User: What surface does this minibinder cover on its target, the AraC effector-binding domain-containing protein from Rothia?

Target: MSESEEIARIEHQPALVVAGLRETVDSAAGTSELWKKVVDSIKLAGASPEHAQQIAIVFGANAENKFDFMAGVVVDSRESAEKLSLNAAEVPAGEYAIVDVAGPAPLAAATGMDYLLGTFLPQRGLRAAGPTLEVFGPGNTNAEDYMMQVWIPVRSL

Starting binder: MEIFKEARKLFKEQYELYKEMLKEIDENIDDDEEKEELKEEAWIEFEEEMFSLAPEFLRKVQEAERK

Predicted complex (target, then binder):
């Protein structure tokens, strides 16, 4: 994995609906359990989780080292989320800072978020305008060559 | 900005430590089932360490955005 090379840009993105479960989590194991619940709901509804675009949404963190976190998949409507027995979160259309990152998912996600928030946005006079999205690619999330994206909605300072 | 460069350095150091653990497991353990168990444990430790590092960084950014 490259220690310093990320390709980042600003892109307009259409609105998305994410079907998932949102919880306050205090450990990596907690996030894994949340993903399992989401995957199980999709399977119980007769759908295939591996064919869905998986997205995590990080709404924030508190001083007690806990994340307000959603694990989910992109669906076409709130009704589709209801059919999966999942909650719907609407991700608004707008301008997003997007970076492609390589590496095992825990490292890639942290690196991408750190780069956008600490370097890319400040250099351009931009602020985060909402929660961070972790947009997962296909394949083995443990692999050194795994690829994913991090998205952050933006606004001017 | 130096805080963010330090965070990425710490993230990378955790991943390098994890890779060293895998190397040691491969070099010192012959049994395939035991290797797999130890490698899973190493991955879990790496994940938890990454999880513990990220919230402090996010909180600092959230504080800056309130201004």
């Amino acid at each position: 994995m490259s220690e310093s090379e990320e390709i980042a840009r600003i892109e307009h993105q259409p609105a998305l609906v994410v079907a998932g479960l949102r919880e306050t989590v205090d450990s990596a194991a907690g996030t894994s359990e949340l993903w399992k619940k989401v995957v199980d709901s999709i399977k119980l509804a007769g759908a295939s989780p591996e064919h869905a675009q998986q997205i995590a949404i990080v709404f924030g963190a508190n001083a007690e080292n806990k994340f307000d976190f959603m694990a989910g998949v992109v669906v076409d409507s709130r009704e589709s989320a209801e059919k999966l027995s999942l909650n719907a979160a609407e991700v608004p259309a707008g301008e997003y800072a997007i970076v492609d990152v390589a590496g095992p998912a825990p490292l890639a996600a942290a690196t991408g978020m750190d780069y956008l928030l600490g370097t890319f946005l400040p250099q351009r006079g931009l602020r985060a305008a909402g929660p961070t999205l972790e947009v997962f690619g296909p394949g083995n999330t443990n692999a050194e060559d795994y690829m994913m994206q991090v998205w952050i909605p933006v606004r001017s300072l | 900005m130096e805080i963010f460069k330090e965070a990425r350095k710490l993230f990378k150091e955790q991943y390098e430590l994890y890779k060293e653990m895998l190397k040691e497991i491969d070099e010192n353990i012959d049994d395939d089932e035991e290797k797999e168990e130890l490698k899973e444990e190493a991955w879990i430790e790496f994940e938890e360490e990454m999880f513990s590092l990220a919230p402090e960084f996010l909180r600092k950014v959230q504080e800056a955005e309130r201004k």

Reply: Its two helices cover a largely nonpolar patch. This includes the target's helical stretch from Pro106 to Gly118, strand residues such as Val25 and Phe67, and loops bearing Ser27, Pro104 and Asn142. All structures and outcomes here come from computed predictions, with no affinities measured.

User: What happens with lysine 12 to leucine and alanine 54 to methionine?

Reply: Lys12, on the first helix, grazes the target's Leu107, while Ala54, on the second, rests against its Phe67. This mutant is predicted to be advantageous, and both replacements are kept. Leu12 remains peripheral, but Met54 also reaches the target's Ala110 and Met113. Better nonpolar filling is a plausible reason, though neither replacement is isolated.

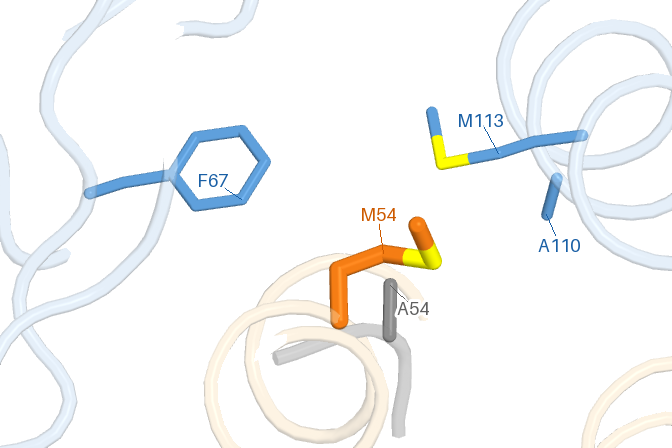
Alanine 54 to methionine beside Phe67, Ala110 and Met113, with the old side chain gray, the new orange and target residues blue. Each close-up shows one of several predicted models, with close polar atoms joined by dashes; the text counts only contacts that most of the models share.

User: From there, what about arginine 8 to methionine with glutamate 48 to lysine?

Reply: Arg8 now only brushes the target's Asp114. Glu48 lies against its Ser27 and Ala28, hydrogen bonding to the backbone of Ala28 and Ala29. The pair is predicted to be severely damaging and is dropped. Met8 contacts the target's Thr111 and Asp114, while Lys48 loses the hydrogen bonds. A positive charge may suit those backbone amides poorly, but either replacement could be responsible.

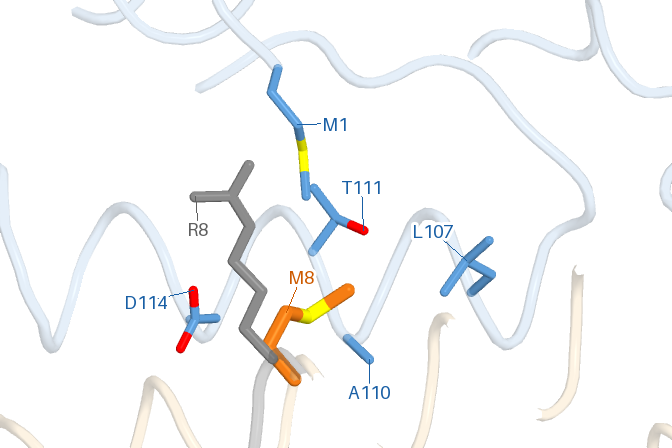
Arginine 8 to methionine near the target's Thr111 and Asp114.

User: And tyrosine 15 to phenylalanine with phenylalanine 46 to leucine?

Reply: Tyr15 touches the target's Pro104 and Leu107, and Phe46 its Pro104 and Pro106. The prediction is severely damaging, and the binder has no reliable placement from which to read contacts. Aromatic rings stack well on proline, so losing the ring at 46 is a possible cause.

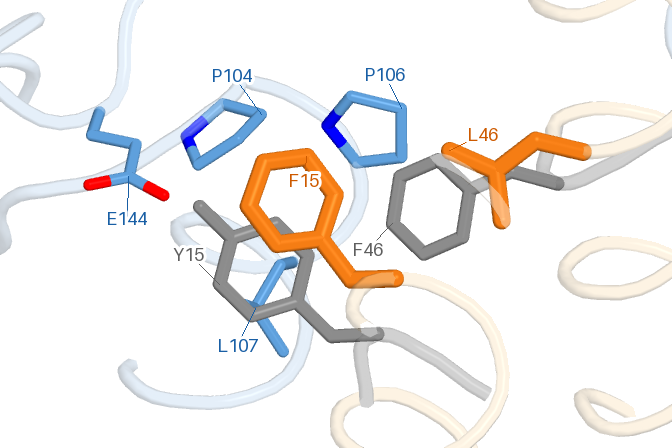
Tyrosine 15 to phenylalanine and phenylalanine 46 to leucine, with the target's Pro104, Pro106 and Leu107.

User: How does tryptophan 43 to histidine with valine 61 to tryptophan fare?

Reply: Trp43 covers the target's Pro104, Pro106 and Asn142, while Val61 scarcely reaches its Leu117. This mutant is predicted to be heavily damaging. His43 hydrogen bonds to Asn142 but leaves both prolines, and Trp61 meets the target's Leu117 and Ala128. Uncovering Pro106, or adding bulk at 61, may outweigh the new contacts.

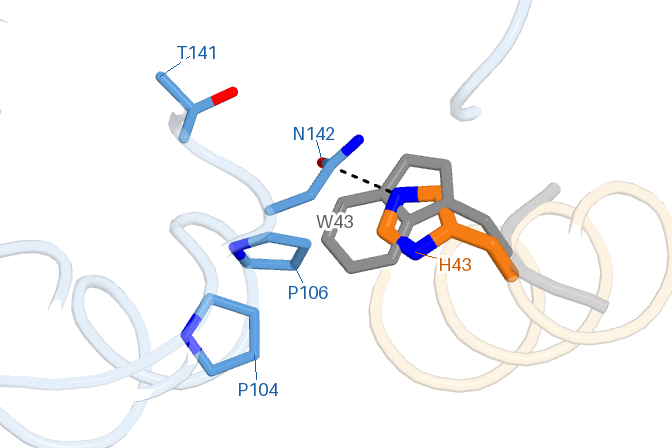
Tryptophan 43 to histidine beside the target's Pro104, Pro106 and Asn142.

User: What about glutamate 48 to aspartate with leucine 58 to histidine?

Reply: Glu48 makes the backbone hydrogen bonds already described, and Leu58 sits against the target's Ala61, Phe67 and Met113. A strongly damaging effect is predicted. The shorter Asp48 loses those bonds, while His58 lies among the target's Val58, Gly60, Phe67 and Met113. A polar ring may be costly in such greasy surroundings, although its share is uncertain.

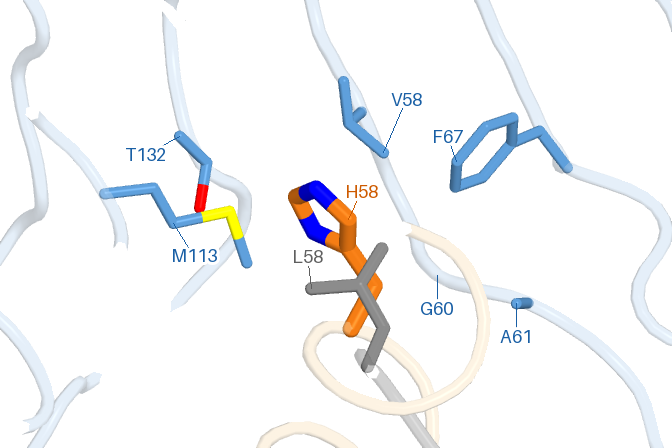
Leucine 58 to histidine among the target's Val58, Gly60, Phe67 and Met113.

User: And arginine 8 to leucine with tryptophan 43 to phenylalanine?

Reply: Arg8 skims the target's Asp114, and Trp43 spans its Pro104, Pro106 and Asn142. Together the replacements are predicted to be advantageous, giving a new best design so far. Leu8 lightly touches the target's Thr111 and Asp114. Phe43 keeps Pro106 and Asn142, and the binder's Glu47 also meets Pro106. A smaller nonpolar ring apparently suffices, but the contacts don't clearly explain the gain.

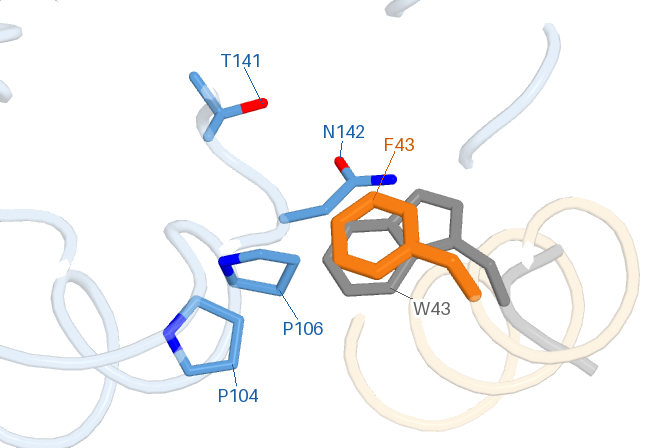
Tryptophan 43 to phenylalanine near the target's Pro106 and Asn142.

User: What follows from phenylalanine 11 to glycine with phenylalanine 46 to alanine?

Reply: Phe11 lies on the target's Ala110, and Phe46 on its Pro104 and Pro106. The mutant is predicted to be severely damaging, with no dependable bound arrangement. Removing both rings probably hollows out the interface, and glycine may also weaken the first helix.

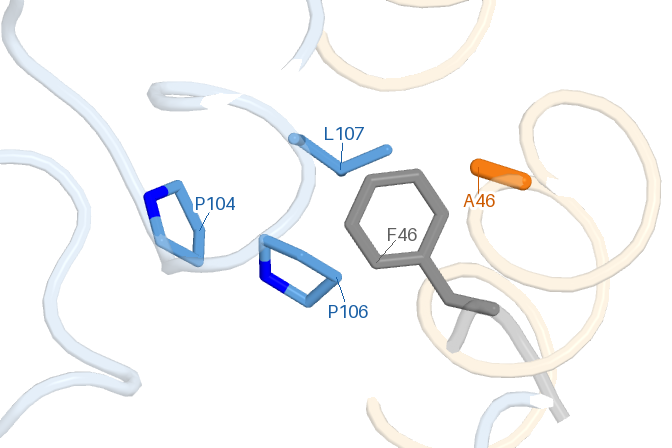
Phenylalanine 46 to alanine, with the target's Pro104, Pro106 and Leu107.

User: How about phenylalanine 4 to tryptophan with arginine 59 to glutamate?

Reply: Phe4 contacts the target's Asp114, Leu117 and Gly118. Arg59 touches its Ala61 and hydrogen bonds to Asn65 and the Asn62 backbone. This combination is predicted to be very damaging. Trp4 loses Asp114, while Glu59 shifts to the target's Asn62 and Ala63, bonding to the latter's backbone. The larger ring may fit poorly, or the negative charge may be unwelcome near the target's Glu64.

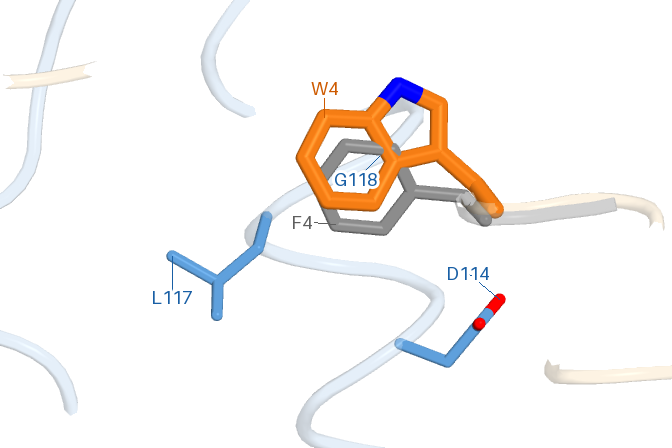
Phenylalanine 4 to tryptophan beside the target's Asp114, Leu117 and Gly118.

User: And phenylalanine 46 to asparagine with glutamate 47 to asparagine?

Reply: Both original residues touch the target's Pro106, and Phe46 also covers its Pro104. Here the prediction is severely damaging, and no trustworthy complex emerges. Small polar side chains are probably poor partners for prolines, and losing Phe46 is common to each mutant so far without a reliable placement.

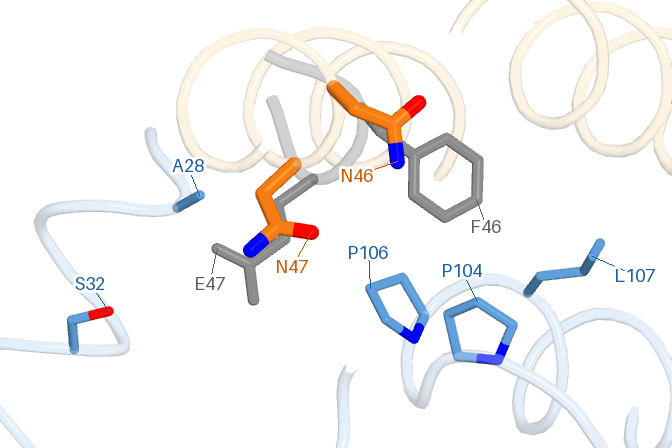
Phenylalanine 46 to asparagine and glutamate 47 to asparagine, with the target's Ala28, Pro104 and Pro106.

User: What about glutamate 56 to lysine with arginine 59 to leucine?

Reply: Glu56 barely reaches the target's Asn65, while Arg59 touches its Ala61 and bonds to Asn62 and Asn65. The pair is predicted to be advantageous and is carried forward. Lys56 meets the target's Glu64, and Leu59 lies against its Ala61, Ala63 and Glu64. Arginine's hydrogen bonds thus seem dispensable, perhaps because nonpolar contact with the alanines substitutes for them.

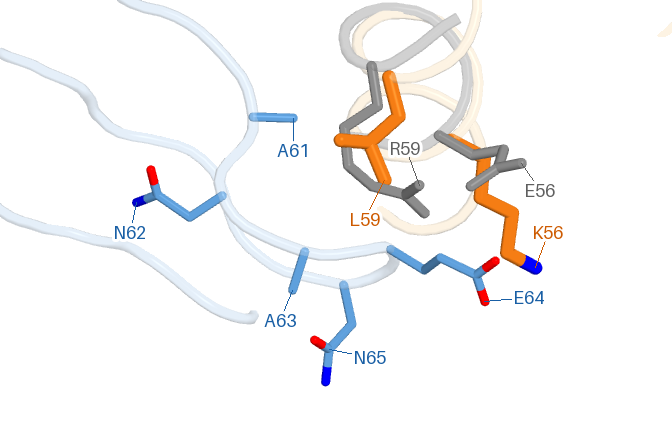
Glutamate 56 to lysine and arginine 59 to leucine along the target's Ala61 to Asn65.

User: Then proline 55 to valine with lysine 56 to glutamate?

Reply: Pro55 contacts the target's Glu64 through Phe67, and Lys56 its Glu64. This mutant is predicted to be advantageous too, becoming the best design so far. Val55 touches only the target's Asn65, and the restored Glu56 has no lasting contact, so the lysine appears unnecessary. The binder's Leu58 gains the target's Gly60. Removing a proline may let the second helix settle better, since the contacts alone explain little.

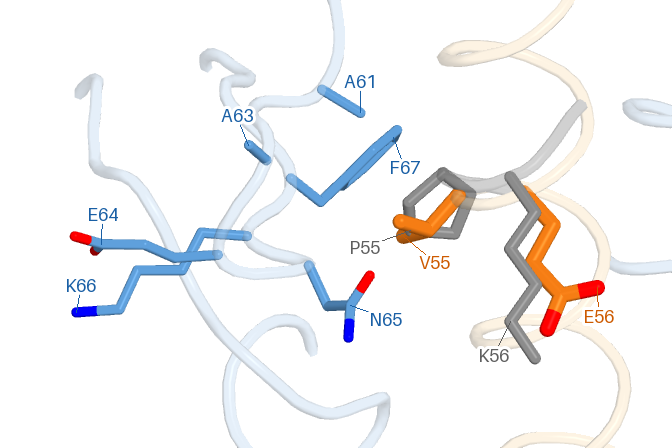
Proline 55 to valine and lysine 56 to glutamate near the target's Glu64, Asn65 and Phe67.

User: How does phenylalanine 46 to histidine with phenylalanine 51 to leucine compare?

Reply: Phe46 covers the target's Pro104 and Pro106, while Phe51 nestles among its Val25 through Ala28, Thr31 and Phe67. The replacements are predicted to be damaging and are not kept. His46 only grazes Pro106, and Leu51 retains just Ser27 and Phe67. Both sites lose nonpolar coverage, which probably accounts for the decline.

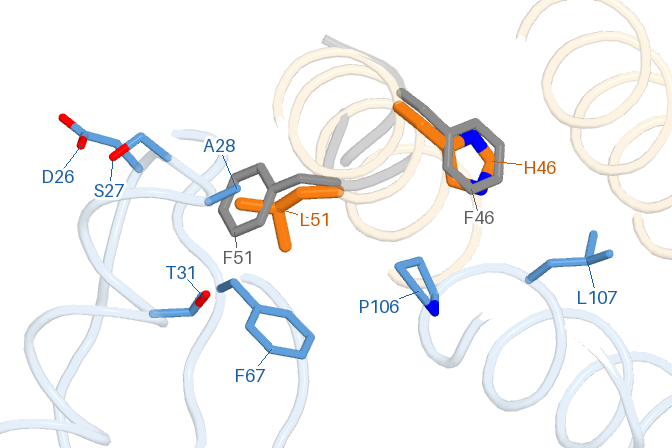
Phenylalanine 46 to histidine and phenylalanine 51 to leucine, with the target's Ser27, Phe67 and Pro106.

User: And phenylalanine 11 to lysine with phenylalanine 43 to leucine?

Reply: Phe11 rests on the target's Ala110, and Phe43 on its Pro106 and Asn142. A severely damaging result is predicted. Lys11 keeps Ala110 and forms a salt bridge with the target's Asp114, while Leu43 loses Pro106, as histidine does there. The salt bridge seemingly cannot make up for losing the two rings.

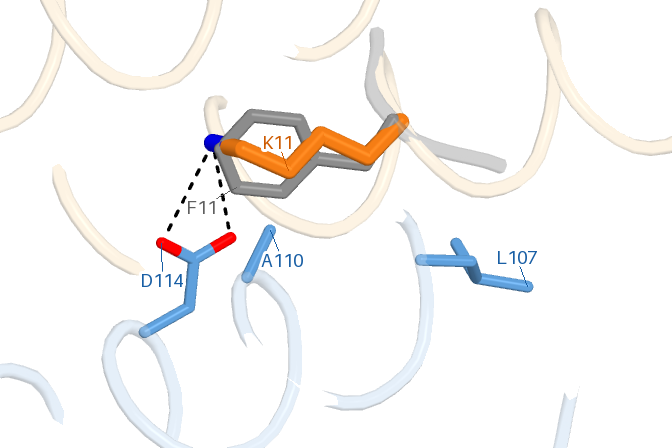
Phenylalanine 11 to lysine near the target's Ala110 and Asp114.

User: What about tyrosine 15 to phenylalanine with phenylalanine 43 to tyrosine?

Reply: Tyr15 touches the target's Pro104 and Leu107, and Phe43 its Pro106 and Asn142. This exchange is predicted to be tolerated, with no real change, so the best design so far stands. Both rings keep their partners, Phe15 adds the target's Glu144, and Tyr43 hydrogen bonds to Asn142. The hydroxyls seem optional, which points toward Leu46 as the problem in the earlier Phe15 mutant.

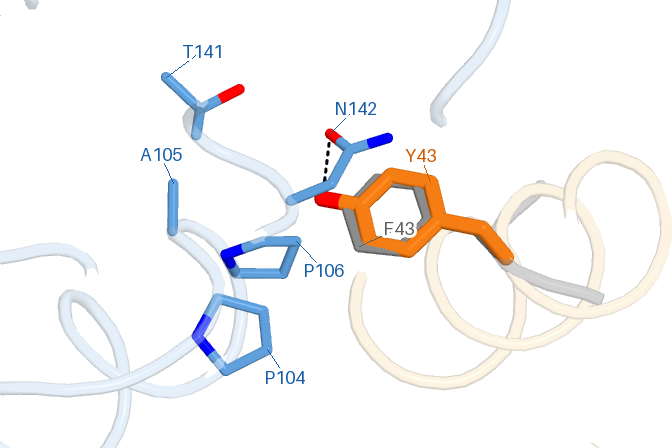
Phenylalanine 43 to tyrosine beside the target's Pro106 and Asn142.

User: And leucine 12 to phenylalanine with glutamate 47 to aspartate?

Reply: Leu12 brushes the target's Leu107, and Glu47 its Ala28 and Pro106. The prediction is neutral, so both are tolerated but not adopted. Phe12 settles against the target's Leu107 and Thr111, and Asp47 against Ala28. These positions probably lie at the rim, where extra contact adds little.

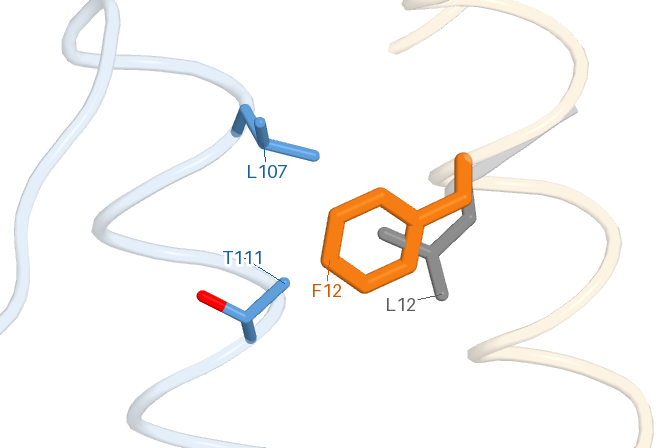
Leucine 12 to phenylalanine near the target's Leu107 and Thr111.

User: What about leucine 12 to tyrosine with glutamate 48 to glycine?

Reply: Leu12 has its light contact with the target's Leu107, while Glu48 touches its Ser27 and bonds to the Ala28 and Ala29 backbone. This mutant is predicted to be tolerated, performing about the same, and is not retained. Tyr12 contacts the target's Leu107 and Thr111, and Gly48 loses the hydrogen bonds. Unless tyrosine compensates, those bonds are dispensable, so their loss alone may not explain the Lys48 and Asp48 mutants.

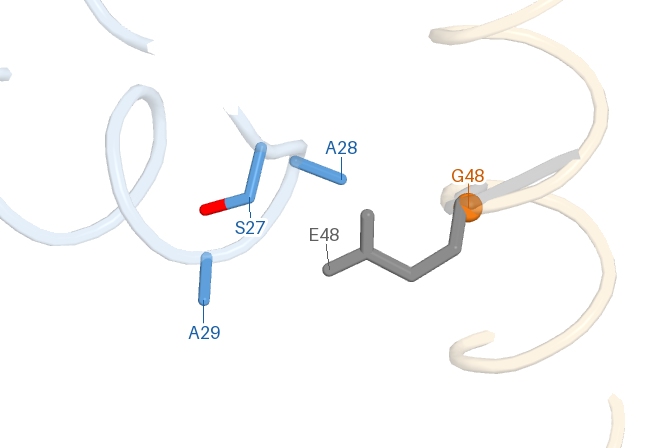
Glutamate 48 to glycine beside the target's Ser27, Ala28 and Ala29.

User: Which design is best overall?

Reply: The one carrying Leu8, Leu12, Phe43, Met54, Val55 and Leu59, with Glu56 restored. It is predicted to be far more advantageous than the start, with a confidently modelled interface.

Final binder: MEIFKEALKLFLEQYELYKEMLKEIDENIDDDEEKEELKEEAFIEFEEEMFSLMVEFLLKVQEAERK

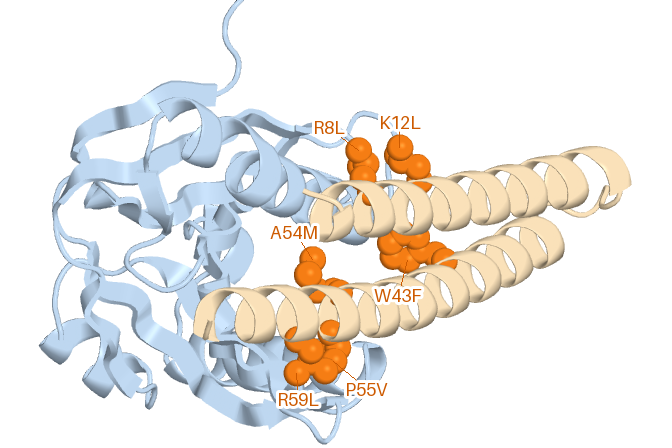
The final complex, with the target pale blue, the binder pale orange and side chains that differ from the start as orange spheres.

User: So what does this target want from a binder?

Reply: The predictions favor broad nonpolar coverage, though paired replacements leave individual contributions uncertain. The clearest case is the binder's Phe46 on the target's Pro104 and Pro106, supported by phenylalanine or tyrosine at binder positions 15 and 43. The binder's Phe4 and Phe11 cover the target helix bearing Ala110 and Gly118, and its Phe51 and Leu58 flank the target's Phe67.

Around these, the favored designs have methionine at binder position 54, valine at 55 and leucine at 8 and 59, while 12, 47 and 56 accept some variety. The predictions argue against shrinking the central rings to small or aliphatic side chains, or putting polar groups in place of Phe11, Phe46 or Leu58. Tryptophan at 4 or 61, lysine or aspartate at 48, and glutamate at 59 also warrant caution. A new hydrogen bond or salt bridge appears to be a poor trade for lost aromatic packing.